# Reshaping a Nanobody Against Arsenate Reductase, One Candidate at a Time

Our target is arsenate reductase, a bacterial enzyme, and our binder is a nanobody. Residues are numbered sequentially along each chain.

Target sequence: MTDRLYGIKNCDTVKKARKWLEAKGQQVTFVDFREQELSQDTLKAWVERIGWEAVLNKRSTSFRALDDADKQDIDSAKAISLMLANPTLIKRPVLTRGQDVMTGFKEADYQAWFGL

Starting nanobody: QVQLQESGGGLVQAGGSLRLSCAASGSISGIVYMGWYRQAPGKEREFVAAIFNGDSTNYADSVKGRFTISRDNAKNTVYLQMNSLKPEDTAVYYCAVSLGRSGALIYWGQGTQVTVSS

Backbone model:
């Protein structure tokens, strides 16, 4: 089963996660949001698994730059549309294995994910 | 707010078994995983077992084959069956719940003592 780490290569949180993975000898396939188009089906699966609030980064510069109408009354469908139009709105990193998905980097979460 | 109710700890002889439970309640939509960590005196907290929302499980090497994690989704409850217990399993066991929400912290239980006598 292949672990995938999605993000933007130069993002601080992504760098922290990659450093931790290297230090622990864990191999993942890195996927850069700016280099590969994320399919609607993949994004829908993430949202269905952990909820749109776990996937959409409302604290990002990209989100804050949205028109006020775009920021109101967000649900799963609207969050997916926003993130498809602009993948920089997706929380980074996203770690996946089969149907399992989680966003962000916290050491305890990664310990659980890798059995360490 | 998330509330975690742990139970099932205690004193047991080496080779024995215990079953831990942890029920999560409150604002718990979007669970990424539920699991168990432990901390022995003078040591750092260490991962024990987790069960993810996609039903995969993981275990620390030190407990593989002896411990089994399971859950009851209807009750938002996770269980840890601990068999073939050893004195080195002695620790405070903490339930953990990770939510996927932005800025979500790992929520920790108060801990339950497990003591394995030789």

Every structure and every outcome here is computed by a prediction model; none of it is measured in an assay.

## p.Ser56Tyr + p.Ile106Tyr

Given p.Ser56Tyr + p.Ile106Tyr, the model would expect binding that is greatly diminished. In the starting design, Ser56, in the binder's second CDR loop, hydrogen-bonds to the target's Asp100. Ile106, in the third, only grazes the target's Ala108 and Asp109. With both tyrosines in, the model finds no docking it trusts. Perhaps two bulky rings are too much here, but the pair can't tell us which one matters. The starting design stays our reference.

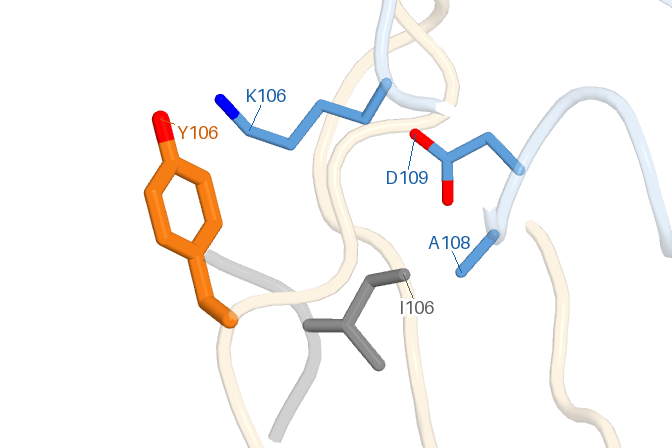
Close-up of p.Ile106Tyr, laid onto the earlier design's pose, with the old side chain gray, the new one orange and the target's Lys106, Ala108 and Asp109 blue. Here and below, any dashes link polar atoms that lie close in one sampled model; the text goes by what most predictions agree on, which may be fewer bonds.

## p.Val32Thr + p.Ser102Tyr

The p.Val32Thr + p.Ser102Tyr candidate is predicted to be a much weaker binder than the best design so far. Val32, in the first CDR loop, packs against the target's Met102, one greasy side chain on another. Ser102, in the third loop, has no lasting contact with the target. After the change, the predicted docking is no longer reliable. Threonine is more polar than valine, which may suit Met102 less well, though Tyr102 could equally be the problem. Neither substitution is kept.

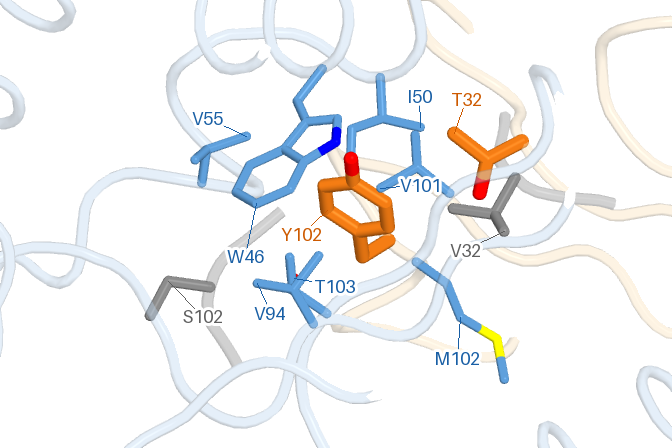
Close-up of p.Val32Thr and p.Ser102Tyr, laid onto the earlier design's pose, with target residues including Ile50, Val101, Met102 and Thr103.

## p.Ala50Thr + p.Asn53Asp

Following p.Ala50Thr + p.Asn53Asp, this binder is predicted to bind the target far less tightly. Both positions are in the second CDR loop: Ala50 lightly touches the target's Ala112, and Asn53 packs against the target's Arg49. On charge alone, an aspartate facing an arginine sounds attractive, yet the model can't place this candidate with confidence. The old contacts don't explain why, and the two changes aren't separated. We go on with the starting design.

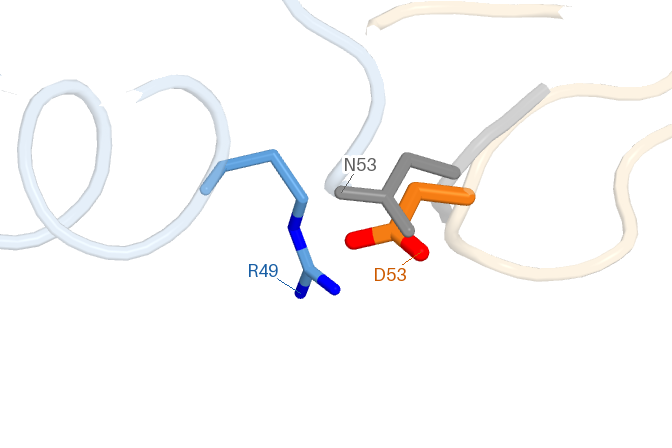
Close-up of p.Asn53Asp, laid onto the earlier design's pose, with the target's Arg49.

## p.Phe52Met + p.Gly54Tyr

For the p.Phe52Met + p.Gly54Tyr candidate, the predicted interface with the target binds worse. This time we do get a pose to examine. In the second CDR loop, Phe52 packs on the target's Asp100, Ala112 and Trp113; Met52 keeps Asp100 and Trp113 but loses Ala112. Tyr54 reaches the target's Arg49 and Gln99, and residue 54 keeps its backbone hydrogen bond to Asp100. Elsewhere, the binder's Ala50 now packs on Ala112, while Asn53 lets go of Arg49 and Asn58 of Gly115. So the new tyrosine contacts may simply not repay what is lost. Both substitutions are dropped.

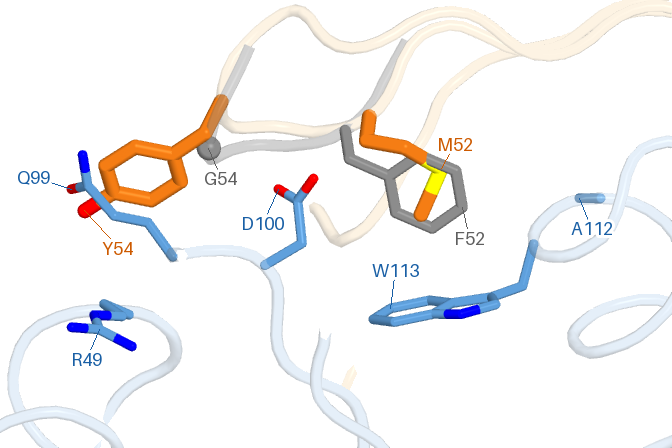
Close-up of p.Phe52Met and p.Gly54Tyr, with the target's Arg49, Gln99, Asp100, Ala112 and Trp113.

## p.Tyr33Phe + p.Gly100His

For the binder in complex with the target, p.Tyr33Phe + p.Gly100His is predicted to be an affinity-enhancing change. Tyr33, in the first CDR loop, starts with a hydrogen bond to the target's Asp109 and packs on Asp109 and Ala112. Phe33 gives up the hydrogen bond and keeps Ala112. In the third loop, Gly100 has no side chain to offer, whereas His100 packs on the target's Ile50, Ala54 and Met102. Val32 also picks up Asp109, Leu99 gains a backbone hydrogen bond to Lys106, and Asn58 loses Gly115. The histidine's added contact surface may outweigh the lost hydrogen bond, but the two changes arrive together. Both are carried forward in a new best design.

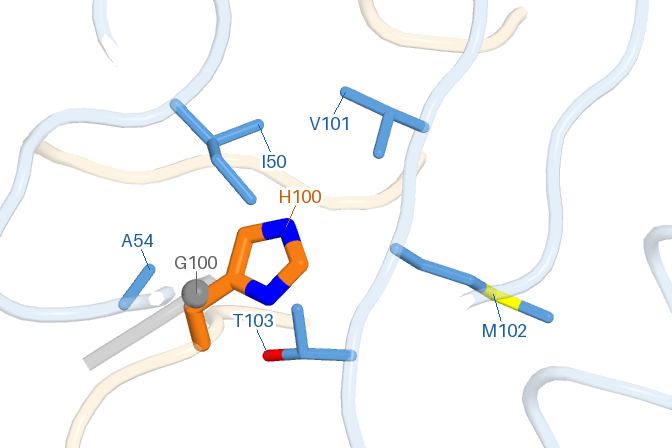
Close-up of p.Gly100His, with the target's Ile50, Ala54, Val101, Met102 and Thr103.

## p.Ser98Tyr + p.Ala104Leu

Given p.Ser98Tyr + p.Ala104Leu, the model would expect binding that is much weaker. Both residues sit in the third CDR loop. Ser98 hydrogen-bonds to the target's Lys106 and Asp109, and Ala104 lightly touches Lys106. Swap in the larger side chains and the predicted complex loses its definition. Both replacements add bulk, which this part of the loop may not accommodate. The best design so far is unchanged.

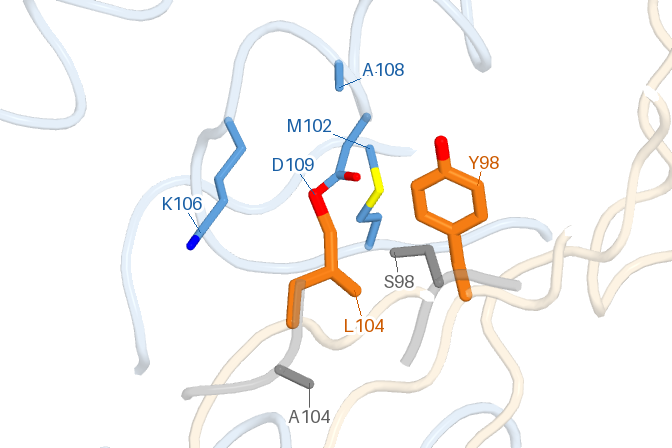
Close-up of p.Ser98Tyr and p.Ala104Leu, with the target's Met102, Lys106, Ala108 and Asp109.

## p.Gly54Tyr

The p.Gly54Tyr candidate is predicted to be a far weaker binder than the best design so far. We have met this substitution already, paired with a change at Phe52; here it stands alone, so the loss belongs to it. Gly54 contributes a backbone hydrogen bond to the target's Asp100. With tyrosine there, the model has no dependable docking to show. The likely issue is size: a large ring where there was no side chain at all. Gly54 stays.

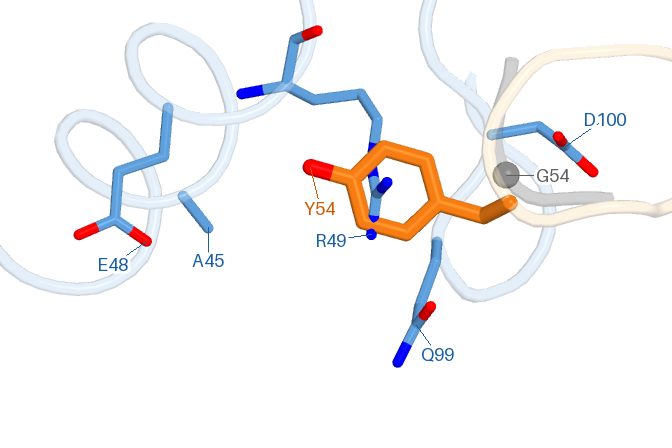
Close-up of p.Gly54Tyr, laid onto the earlier design's pose, with target residues including Arg49, Gln99 and Asp100.

## p.Phe52Leu + p.Ile106Pro

Following p.Phe52Leu + p.Ile106Pro, this binder is predicted to bind the target much more tightly. Leu52 still packs on the target's Asp100 and Trp113 but gives up Ala112. Pro106 touches Ala108 more lightly than Ile106 did. The gains are elsewhere: Asn58's side chain hydrogen-bonds to the backbone of Ala112 and packs on Gly115, and Ser102 adds a backbone hydrogen bond to Lys106. Phe47, in the framework, loses Ala112. Perhaps the smaller Leu52 lets its neighbors settle better, but we can't divide the credit between the two. Both go into the new best design.

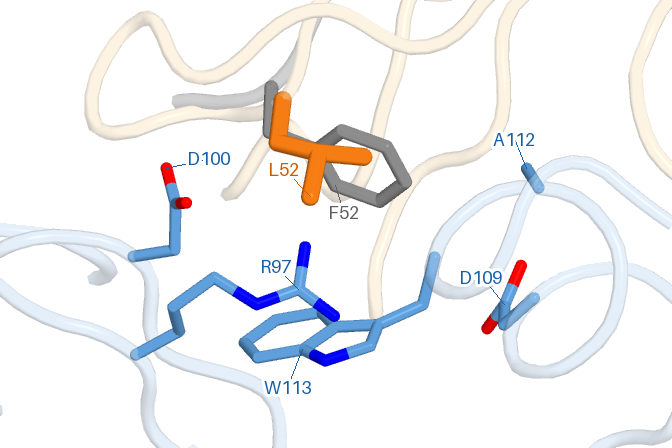
Close-up of p.Phe52Leu, with the target's Arg97, Asp100, Asp109, Ala112 and Trp113.

## p.Phe33Val + p.Ser98Lys

For the p.Phe33Val + p.Ser98Lys candidate, the predicted interface with the target binds far worse. Phe33 packs on the target's Asp109 and Ala112; Val33 holds only Ala112. Lys98 replaces serine's hydrogen bond to Asp109 with a salt bridge, which looks good on paper. But Val32 loses Asp109, and Asn58 trades its bond to the backbone of Ala112 and its packing on Gly115 for a hydrogen bond to Arg97. One new salt bridge apparently doesn't make up for the wider losses. Phe33 and Ser98 remain.

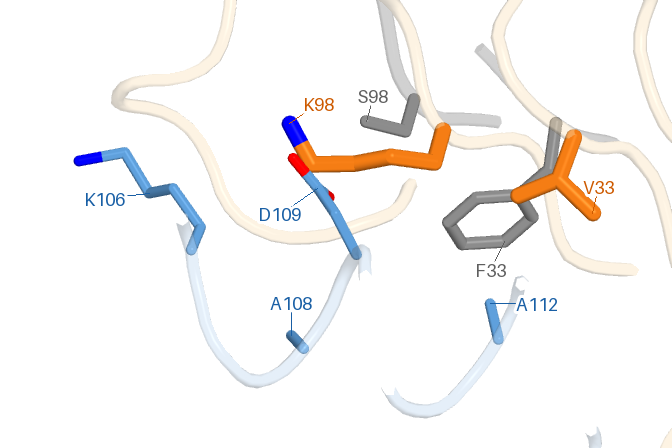
Close-up of p.Phe33Val and p.Ser98Lys, with the target's Lys106, Ala108, Asp109 and Ala112.

## p.Gly30Arg + p.Gly54Phe

For the binder in complex with the target, p.Gly30Arg + p.Gly54Phe is predicted to be a strongly affinity-reducing change. Gly30, in the first CDR loop, just brushes the target's Ile50, and Gly54 again supplies its backbone hydrogen bond to Asp100. The model loses its confident placement of the binder. Phe54 is bulky, as Tyr54 is, so size is again a fair suspicion, although Arg30 may share the blame. Both glycines stay.

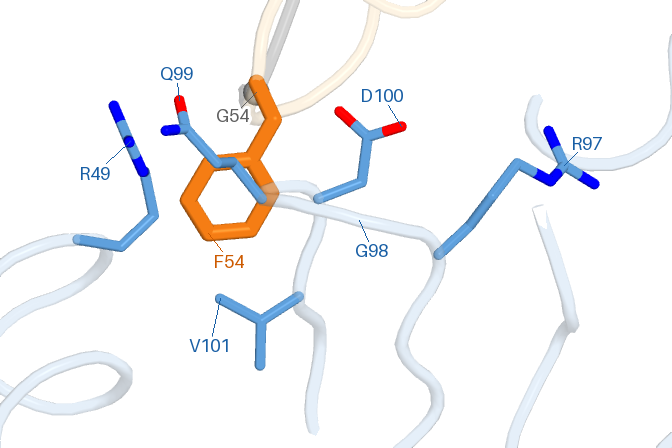
Close-up of p.Gly54Phe, laid onto the earlier design's pose, with target residues including Arg49, Gln99, Asp100 and Val101.

## p.Ala104Glu

Given p.Ala104Glu, the model would expect binding that is severely diminished. Ala104, in the third CDR loop, makes light contact with the target's Lys106 and Ala108. You might hope that a negative glutamate would pair with that lysine. Instead, no trustworthy complex emerges, and the earlier contacts don't tell us why. It is a single substitution, so the predicted loss is its own. We keep alanine.

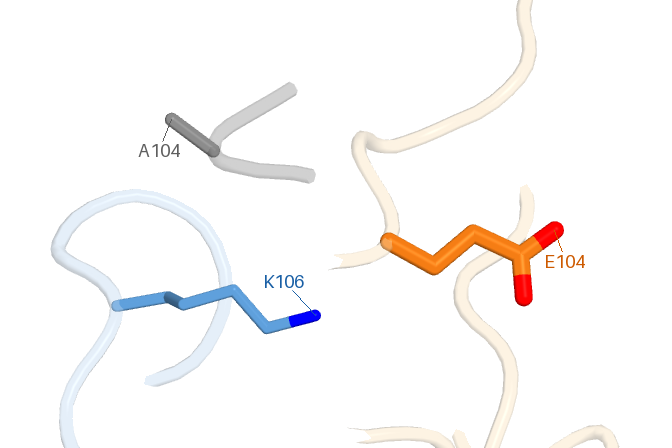
Close-up of p.Ala104Glu, laid onto the earlier design's pose, with the target's Lys106.

## p.Met34Arg

The p.Met34Arg candidate is predicted to be a far weaker binder than the best design so far. Met34 lies in the first CDR loop and has no steady contact with the target, so no lost contact accounts for this. Still, the predicted docking falls apart. One inference is that a charged arginine disturbs the binder itself where a greasy methionine was comfortable. Met34 is retained.

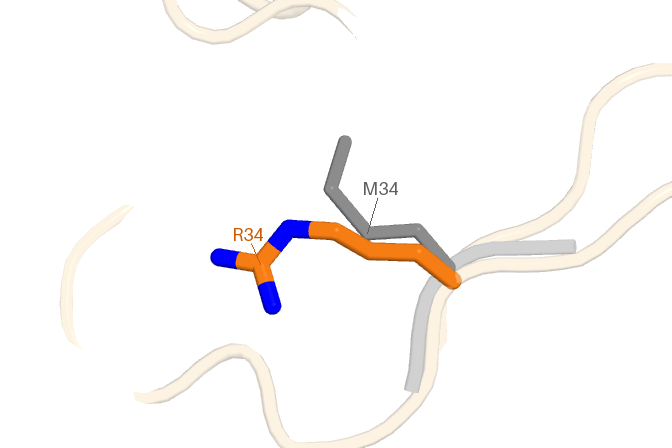
Close-up of p.Met34Arg, laid onto the earlier design's pose; no target residue is close enough to be drawn.

## p.Ile31Leu

Following p.Ile31Leu, this binder is predicted to bind the target more tightly. Residue 31, in the first CDR loop, only skims the target's Ile50, and that is as true of leucine as of isoleucine. The one recorded gain is at a distance, where the binder's Pro106 now packs on the target's Ala108. That hardly explains the improvement, but the substitution is alone, so the credit is its own. Leu31 joins the best design so far.

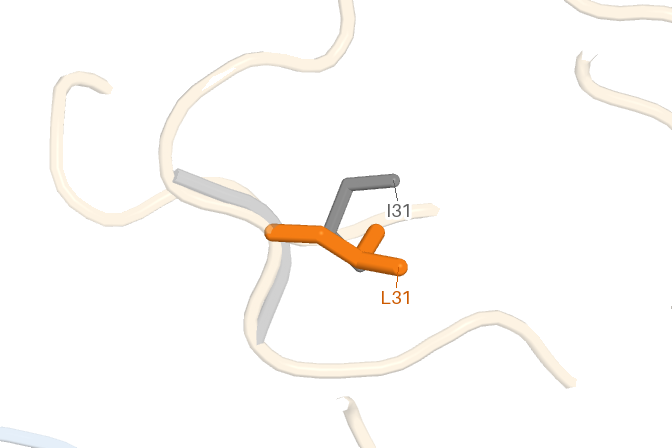
Close-up of p.Ile31Leu; no target residue is close enough to be drawn.

## p.Ser56Thr + p.His100Lys

For the p.Ser56Thr + p.His100Lys candidate, the predicted interface with the target binds far worse. Ser56 hydrogen-bonds to the target's Asp100. His100 is by now a busy residue: it packs on Ile50, Ala54, Met102 and Thr103, its side chain hydrogen-bonds to the backbone of Thr103, and its own backbone bonds to Lys106. The candidate has no confident docking. Lysine lacks histidine's ring and may suit that largely greasy patch less well, but Thr56 isn't ruled out. Ser56 and His100 stay.

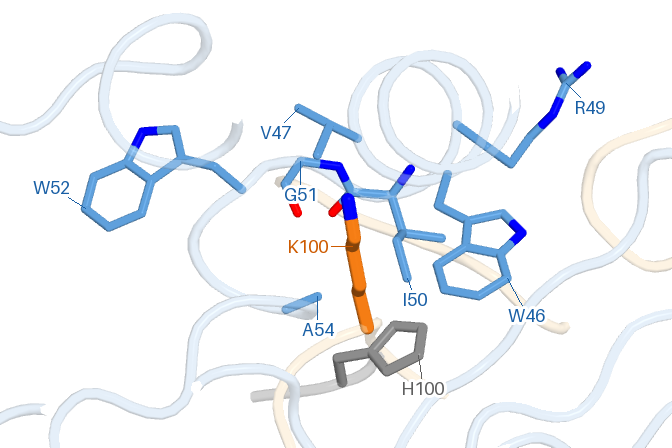
Close-up of p.His100Lys, laid onto the earlier design's pose, with target residues including Trp46, Arg49, Ile50 and Ala54.

## p.Ser56Phe + p.Ser98Asp

For the binder in complex with the target, p.Ser56Phe + p.Ser98Asp is predicted to be a markedly affinity-reducing change. Each serine hydrogen-bonds to an aspartate on the target: Ser56 to Asp100, Ser98 to Asp109. Phe56 can't make a side-chain hydrogen bond, and Asp98 sets one negative charge near another. Either is a plausible reason for the model's failure to settle on a complex. Both serines are kept.

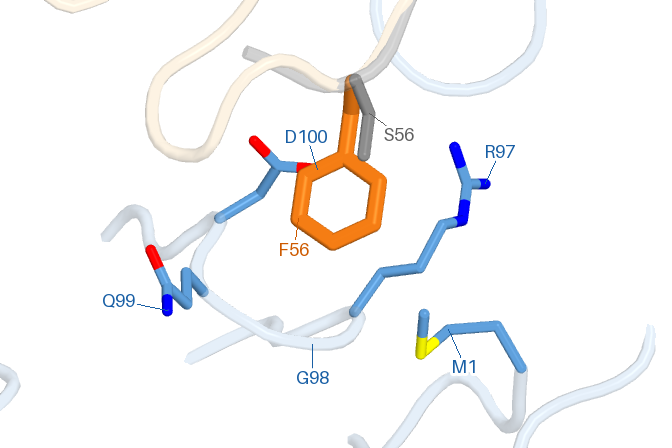
Close-up of p.Ser56Phe, laid onto the earlier design's pose, with target residues including Arg97, Gln99 and Asp100.

## p.Asn53Arg + p.Asp55Tyr

Given p.Asn53Arg + p.Asp55Tyr, the model would expect binding that is much poorer. Asn53 packs on the target's Arg49, and its side chain hydrogen-bonds to the backbone of Val101. Asp55 makes a backbone hydrogen bond to the target's Asp100. Once both are replaced, the predicted pose can't be relied on. Arg53 would bring positive charge toward the positive Arg49, a likely source of trouble, but Tyr55 is untested by itself. Neither is adopted.

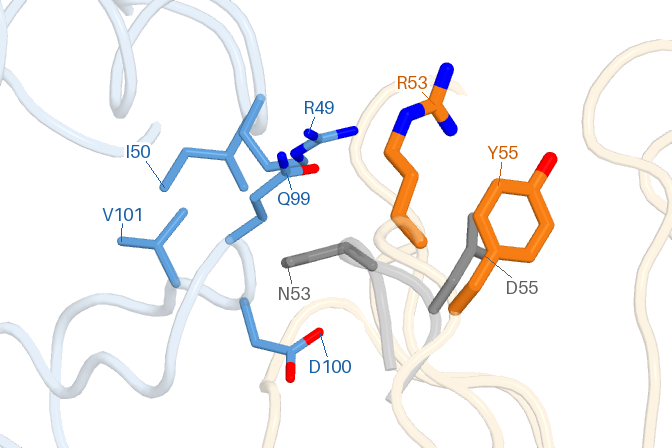
Close-up of p.Asn53Arg and p.Asp55Tyr, laid onto the earlier design's pose, with the target's Arg49, Ile50, Gln99, Asp100 and Val101.

## p.Leu31Val + p.Asn58Ala

The p.Leu31Val + p.Asn58Ala candidate is predicted to be a far weaker binder than the best design so far. Asn58, at the end of the second CDR loop, uses its side chain to hydrogen-bond to the backbone of the target's Ala112 and Trp113, and it packs on Gly115. Alanine can't make those hydrogen bonds, which may be why the model loses the complex. Val31 changes a much lighter contact, but we can't clear it. Leu31 and Asn58 stay.

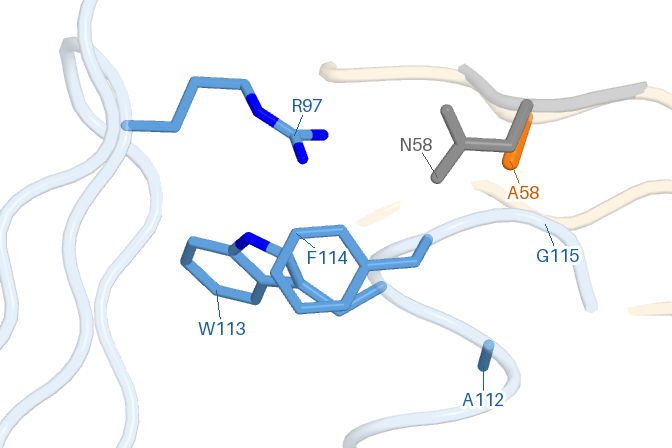
Close-up of p.Asn58Ala, laid onto the earlier design's pose, with the target's Arg97, Ala112, Trp113, Phe114 and Gly115.

## p.Phe33Leu + p.Gly103Leu

Following p.Phe33Leu + p.Gly103Leu, this binder is predicted to bind the target far less tightly. Phe33 packs on the target's Asp109 and Ala112, while Gly103, in the third CDR loop, makes a backbone hydrogen bond to Lys106. In the candidate the whole pose shifts, and neither leucine has a steady contact with the target. Leu33 is greasy but not aromatic, so the ring may matter; Leu103 may also contribute. The best design so far stands.

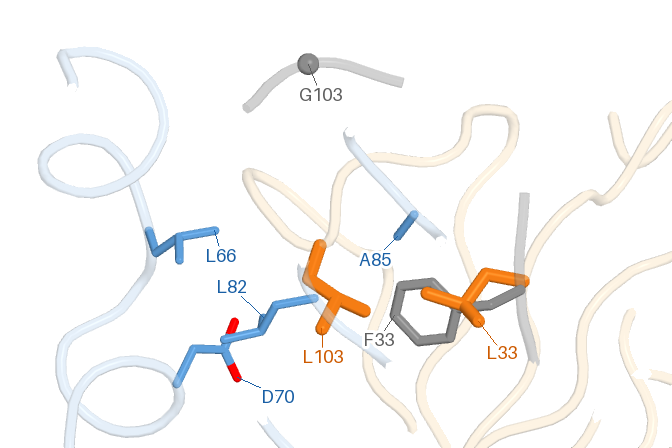
Close-up of p.Phe33Leu and p.Gly103Leu, with the old binder laid onto the new pose and the target's Leu66, Asp70, Leu82 and Ala85.

## p.Phe33Arg

For the p.Phe33Arg candidate, the predicted interface with the target binds far worse. Here position 33 is tested alone. You might expect arginine to enjoy the target's Asp109, but the model finds no convincing complex. A flexible, charged chain is probably a poor replacement for a flat aromatic ring that also packs on Ala112. Phe33 stays.

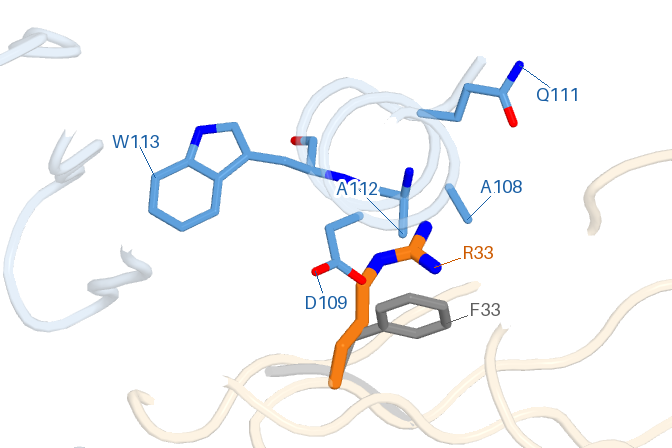
Close-up of p.Phe33Arg, laid onto the earlier design's pose, with the target's Ala108, Asp109, Gln111, Ala112 and Trp113.

## The Best Design Overall

The best design overall is the one carrying p.Ile31Leu, p.Tyr33Phe, p.Phe52Leu, p.Gly100His and p.Ile106Pro. It is predicted to bind far better than the starting nanobody, with a confident interface.

Final nanobody: QVQLQESGGGLVQAGGSLRLSCAASGSISGLVFMGWYRQAPGKEREFVAAILNGDSTNYADSVKGRFTISRDNAKNTVYLQMNSLKPEDTAVYYCAVSLHRSGALPYWGQGTQVTVSS

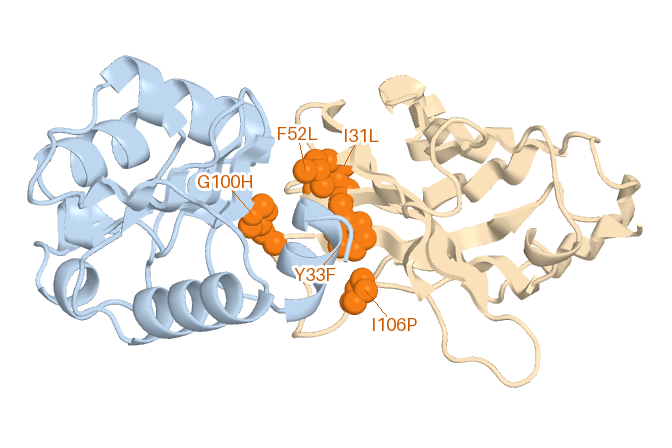
The whole final complex, with the target in pale blue, the binder in pale orange, and the side chains that differ from the start as orange spheres.

## What This Target Wants From a Binder

The predictions favor an aromatic residue at position 33, over the target's Asp109 and Ala112. Phenylalanine is in the best design; valine and leucine do badly in pairs, and arginine does badly alone. At position 52 they favor leucine, against Asp100 and Trp113, and at position 100 histidine, in the patch around Ile50, Ala54 and Met102. Proline at 106 belongs to the same successful pair as Leu52, so its own share is unknown. Leucine at 31 helps by itself, for reasons the contacts don't show.

Small polar side chains appear to suit the target's two aspartates: Ser56 at Asp100 and Ser98 at Asp109. Every replacement tried at either is predicted to be far worse, though always alongside another change. Asn53 and Asn58 also look worth keeping, for their side-chain hydrogen bonds to the target's backbone, with the same caveat.

What the predictions warn against is bulk at Gly54, where tyrosine fails alone, and charge at Ala104 or Met34, where glutamate and arginine respectively do the same. The broader lesson is not to trust charge matching by itself: Glu104 near Lys106, Arg33 near Asp109 and even the modelled salt bridge from Lys98 all come with much weaker predicted binding. On this surface, the predictions favor a close, well-packed fit over an added charge.